Side-chain chemistry of a minibinder against a DUF302 protein

The site on this DUF302 domain-containing protein from Cyanophyceae mixes aromatic and aliphatic side chains with amides and carboxylates, spread over helices, strands and loops. A binder has to cover the nonpolar surface without stripping water from polar groups it cannot pair with. Here a 79-residue minibinder meets the site with two helices.

Target sequence: METINFTVNHIKVSSEKSFAQVTTAIESMVGKANNLIFQKLIDANASFTEVENAVKSMVGKHDLMIFTHLESGKVLSLCGKFKQAKLYIIGNPLIANQMFEEDPAVGLYVPLRLFVYDEYNGKTYITYDQPSSLLGRFENPKILRVAEMLDQKLQELVTMAVQ

Starting binder sequence: MTPLQRRINRAIERIRDVARADINAYNRASDEGNGLTARAKRVKAATALLLAIAILLYLHKLKDAVDEDVLRRTGIGPN

All structures and changes in binding described here are computed, not measured in the laboratory. Each variant is built on and compared with the reference, the best design so far.

1. L36Y: no appreciable change in predicted binding. On the binder's second helix, Leu36 has no steady partner, whereas tyrosine reaches target Leu70 and Ser72. The added contact brings no evident benefit, and the starting design remains the reference.

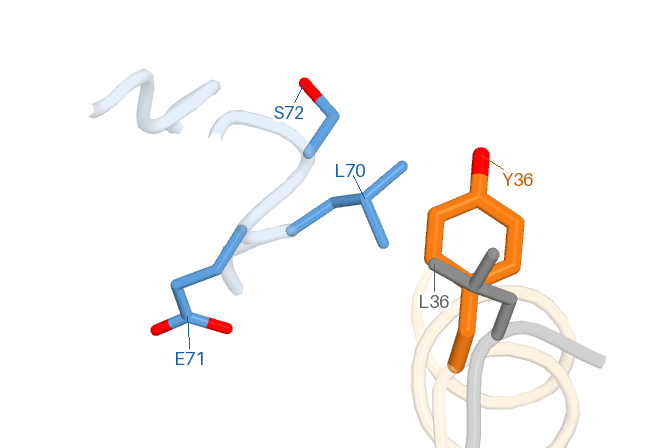
L36Y near target Leu70, Glu71 and Ser72, with the old side chain gray, the new one orange and target residues blue. Only one of the repeated predictions is pictured each time, with dashes for its possible hydrogen bonds; the text follows the consensus of the predictions, so the two can differ.

2. R39Q is modeled next, and it appears to enhance binding greatly. Binder Arg39, on the second helix, lies against target Leu70 and hydrogen-bonds to the Glu71 backbone. Glutamine keeps both interactions, rests against Glu71 and adds a hydrogen bond to its side chain. The shorter amide probably fits this polar spot better. R39Q is carried forward.

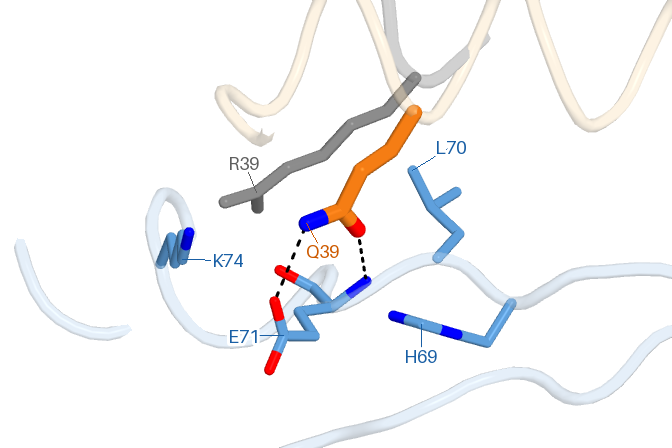
R39Q with target His69, Leu70, Glu71 and Lys74.

3. R20A/V43I sharply weakens predicted affinity. On the first helix, alanine gives up binder Arg20's salt bridge to target Asp43. On the second, isoleucine adds target Leu70 to valine's contacts with Thr68 and Ile89, while binder Gln39 loses its bond to the Glu71 side chain. Lost charge pairing or crowding could be responsible, and neither mutation is kept.

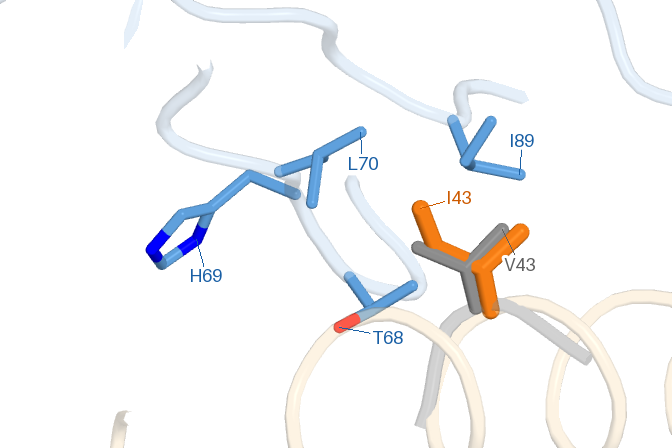
V43I with target Thr68, His69, Leu70 and Ile89.

4. The affinity computed for R20S/A54R trails far behind that of the reference. The complex cannot be placed reliably, so the new contacts are unknown. Serine cannot form the salt bridge to target Asp43, and arginine brings bulk and charge where second-helix Ala54 meets target Ala96 and Phe100. Either could do harm.

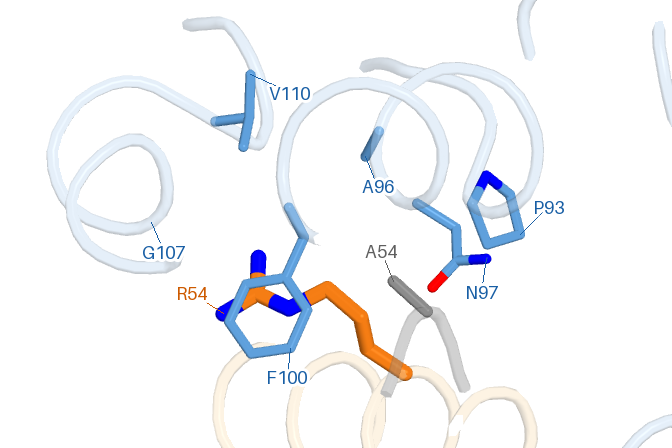
A54R with target residues including Ala96, Asn97 and Phe100.

5. For Q39M, the predicted verdict is detrimental. Methionine still touches target Leu70 and Glu71 but forms neither of glutamine's hydrogen bonds, and binder Leu36 loses contact with Leu70. Since the two side chains are similar in size, the amide's bonding seems to be what matters.

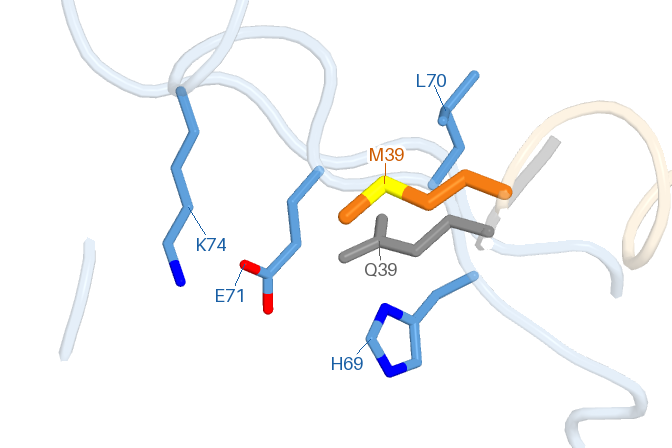
Q39M with target His69, Leu70, Glu71 and Lys74.

6. In the calculation, Y58F appears neutral. Removing the hydroxyl from this second-helix residue ends its contact with target Glu101, while its backbone hydrogen bond to target Asn97 survives. The hydroxyl seems dispensable, though the reference keeps tyrosine.

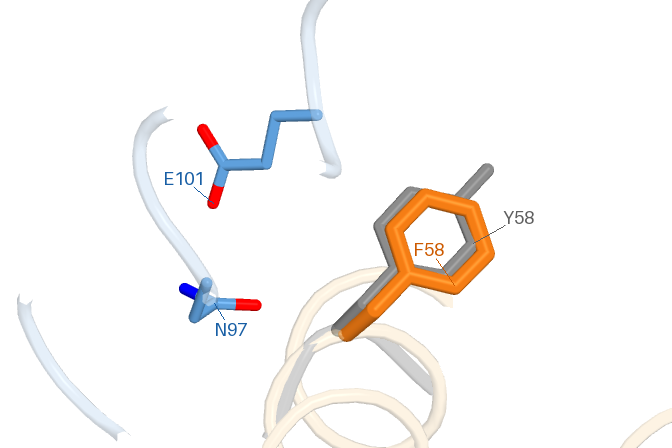
Y58F with target Asn97 and Glu101.

7. A54M: a much worse binder, by prediction. Methionine keeps alanine's contacts with target Ala96 and Phe100 and reaches Val110. However, binder Ala46, Thr47 and Leu50 lose touch with target Phe67, Pro111 and Gly91, respectively. In this sequence background, the longer side chain may shift the helix out of place.

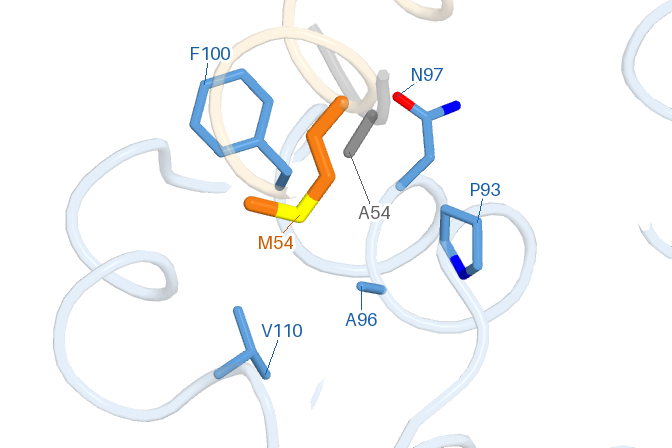
A54M with target Pro93, Ala96, Asn97, Phe100 and Val110.

8. When L50F is modeled, it appears to enhance binding. Leu50, midway along the binder's second helix, sits against target Phe67, Gly91 and Pro111. Phenylalanine retains these and adds Asn92, Pro93, Ala96 and Val110, suggesting that its flat ring fills a largely nonpolar hollow more completely. L50F joins R39Q in the reference.

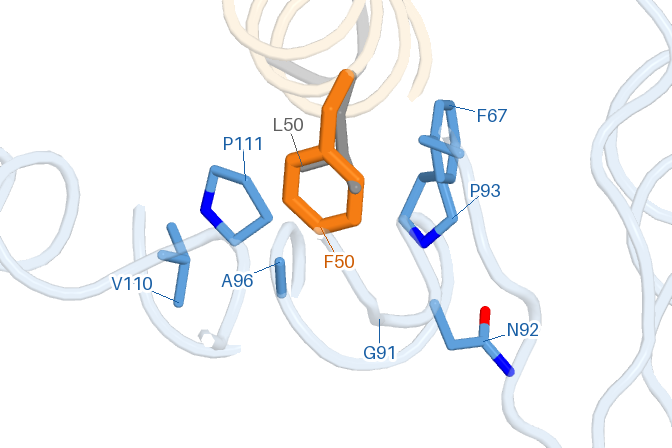
L50F with target residues including Phe67, Pro93, Val110 and Pro111.

9. N27E leaves expected affinity about as it is. First-helix Asn27 only grazes target Asn35 and Gln39, whereas glutamate hydrogen-bonds to Asn35. At the edge of an interface, such a bond may merely replace one with water. The mutation is not kept.

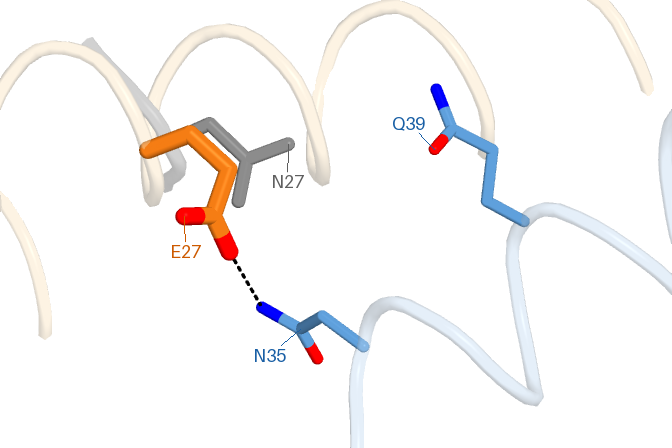
N27E with target Asn35 and Gln39.

10. The predicted affinity of R16I/L49D falls far below the reference's. First-helix Arg16 touches target Ile42 and Asn45 and hydrogen-bonds to the backbone of Asn45 and Ala46; isoleucine retains only the packing against Asn45. Second-helix Asp49, like the leucine before it, just brushes target Asn35 and Phe38. Both the missing bonds and an unpaired charge near an aromatic ring are plausible costs.

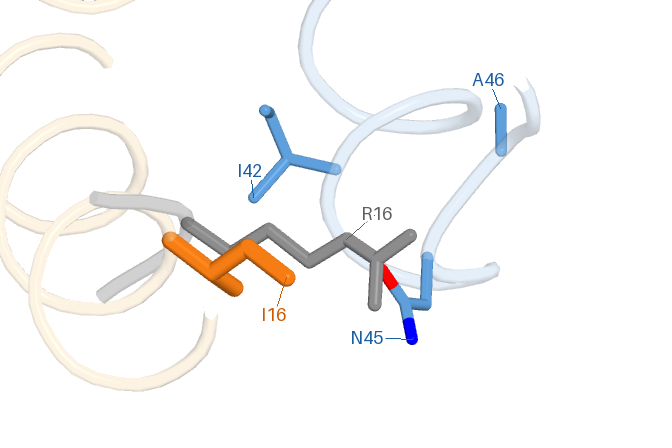
R16I with target Ile42, Asn45 and Ala46.

11. The computed verdict on I23Q/L49Q is unfavorable. First-helix Ile23 lies against target Phe38 and Gln39, and glutamine keeps only the latter contact. Binder Gln49 gains a hydrogen bond to target Asn35, which leucine scarcely reaches, but this apparently does not offset the lost nonpolar packing.

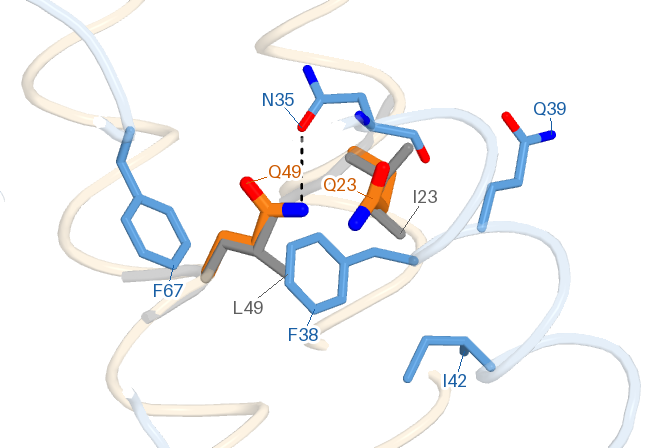
I23Q/L49Q with target Asn35, Phe38, Gln39, Ile42 and Phe67.

12. According to the prediction, V43F compromises binding. The ring adds target Leu70 and Leu87 to valine's partners, Thr68 and Ile89, but binder Gln39 loses its packing against Leu70. As in variant 3, a larger residue here coincides with a disturbed Gln39, which hints at crowding.

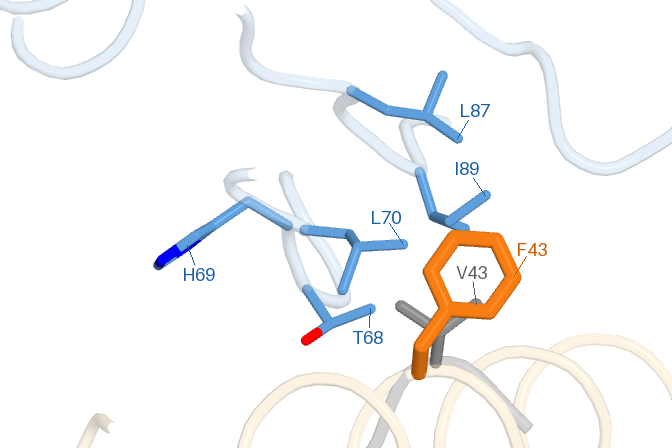
V43F with target Thr68, His69, Leu70, Leu87 and Ile89.

13. Q39E/A54N: a far poorer binder in the model. Binder Glu39 keeps the hydrogen bond to target Glu71's backbone but loses the one to its side chain, and two negative charges now sit close together. Binder Asn54 trades alanine's contact with target Pro93 for a bond to the Asn97 backbone, staying against Phe100. Repulsion is a likely cost, although the two mutations are not separated.

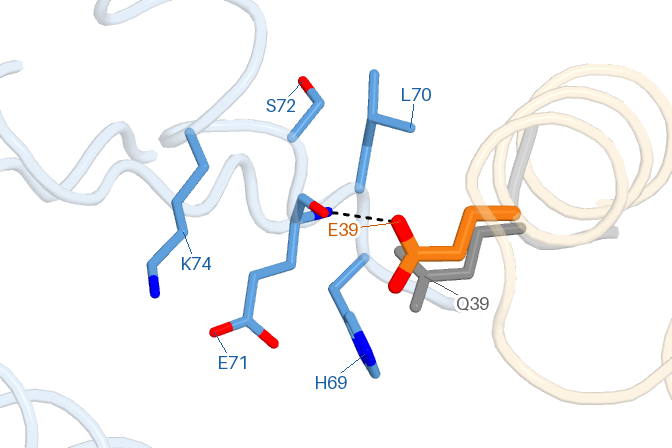
Q39E with target His69, Leu70, Glu71, Ser72 and Lys74.

14. Modeled here is N27K, and it appears to leave binding essentially unaffected. Lysine finds no lasting partner where asparagine skims target Asn35 and Gln39. With neither charge making a clear difference, binder position 27 seems to contribute little, and asparagine stays.

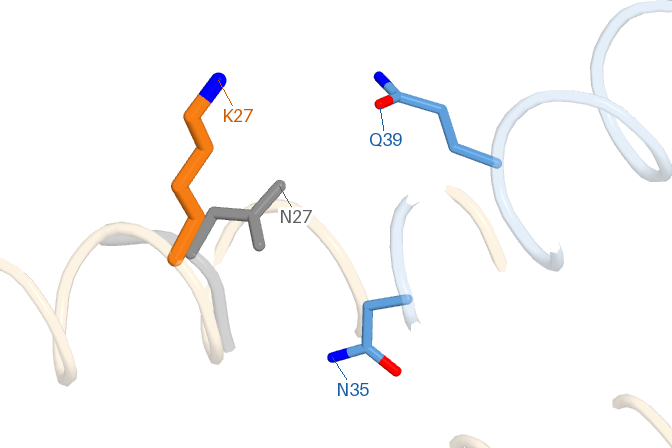
N27K with target Asn35 and Gln39.

15. F50W greatly weakens predicted affinity. Tryptophan keeps much of phenylalanine's surroundings and reaches target Phe100, but loses Gly91 and Asn92. The hollow that leucine seems to underfill is probably too tight to seat the double ring in the same way.

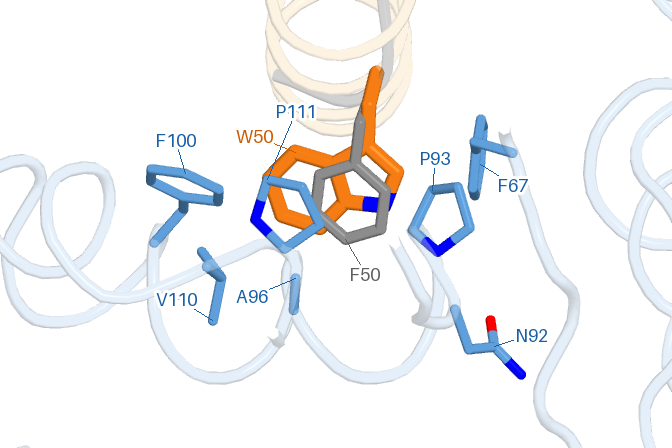
F50W with target residues including Phe67, Asn92, Phe100 and Pro111.

16. The affinity expected from I23Q trails that of the reference. Glutamine stays against target Gln39 and hydrogen-bonds to Asn35, but gives up isoleucine's contact with Phe38. This mutation alone could therefore account for variant 11, and covering the aromatic ring seems worth more than a new polar bond.

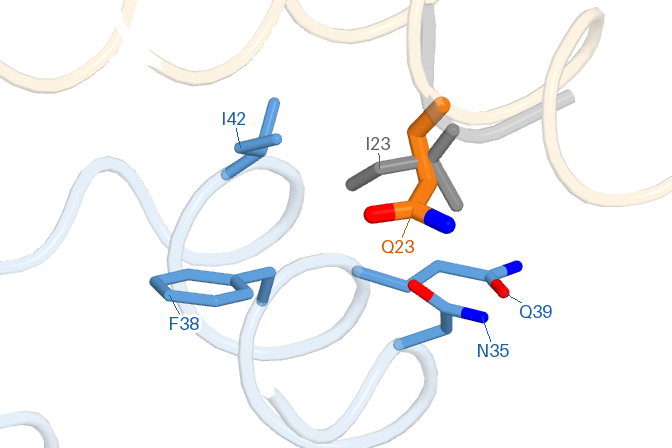
I23Q with target Asn35, Phe38, Gln39 and Ile42.

17. For A54M/H60L, the modeled verdict is beneficial. Binder Met54 touches target Ala96, Asn97 and Phe100, where alanine meets Pro93 and Phe100. Further along the second helix, leucine replaces histidine against target Phe48, a more hydrophobic pairing, and binder Lys61 gains a salt bridge to target Glu101. The contacts lost with A54M in variant 7 now survive. Binder Phe50 may change how methionine fits, or Leu60 may outweigh its cost; no variant settles this. Both mutations enter the reference.

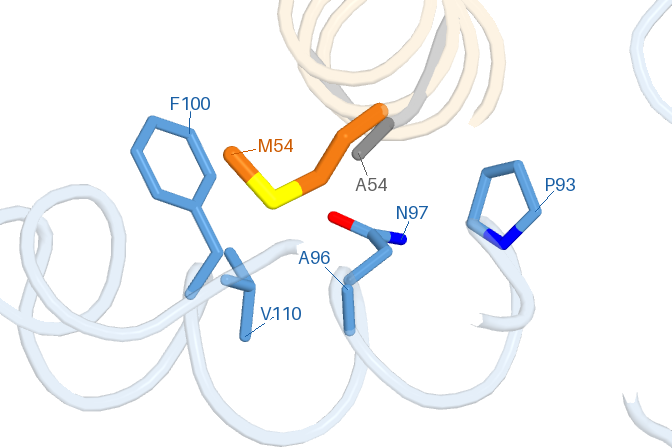
A54M with target Pro93, Ala96, Asn97, Phe100 and Val110.

18. As computed, L36H/Y58N appears neutral. Histidine takes over leucine's contact with target Leu70. Asparagine stays against target Phe100 and exchanges tyrosine's Glu101 contact for a hydrogen bond to Asn97, while binder Leu57 loses touch with Asn97. These small trades may cancel, and the reference is unchanged.

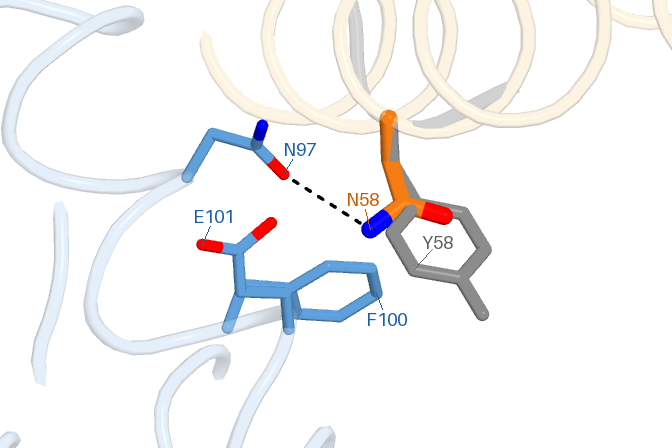
Y58N with target Asn97, Phe100 and Glu101.

The best design overall is variant 17, which carries R39Q/L50F/A54M/H60L. It is predicted to bind far better than the starting design, and its interface is modeled with confidence.

Final binder sequence: MTPLQRRINRAIERIRDVARADINAYNRASDEGNGLTAQAKRVKAATALFLAIMILLYLLKLKDAVDEDVLRRTGIGPN

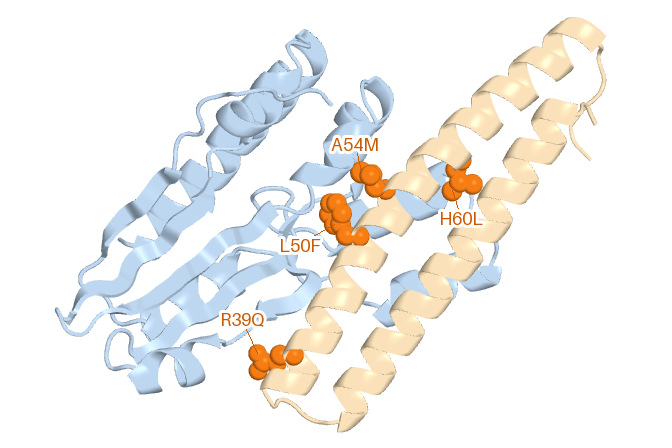
The final complex, with the target pale blue, the binder pale orange and the side chains of R39Q/L50F/A54M/H60L as orange spheres.

Against this target, the predictions favor a closely fitted nonpolar face on the binder's second helix. Position 50 prefers phenylalanine to leucine or tryptophan in the hollow around target Phe67, Pro93 and Pro111, and position 43 suits a small valine. Binder Ile53 and Leu57 extend this face, and Met54 and Leu60 are favored as a pair alongside Phe50. On the first helix, position 23 does better with nonpolar isoleucine over target Phe38.

Among polar contacts, the clearest predicted preference is for glutamine at binder position 39, bonding to both the backbone and side chain of target Glu71. Binder Arg16 and Arg20, near target Asn45 and Asp43, look worth retaining, though that evidence comes only from paired mutations. Binder positions 27, 36 and 58 tolerate the substitutions tried. The predictions argue against oversized rings at 43 and 50, against enlarging 54 without regard to its neighbors and, less directly, against a negative charge beside target Glu71.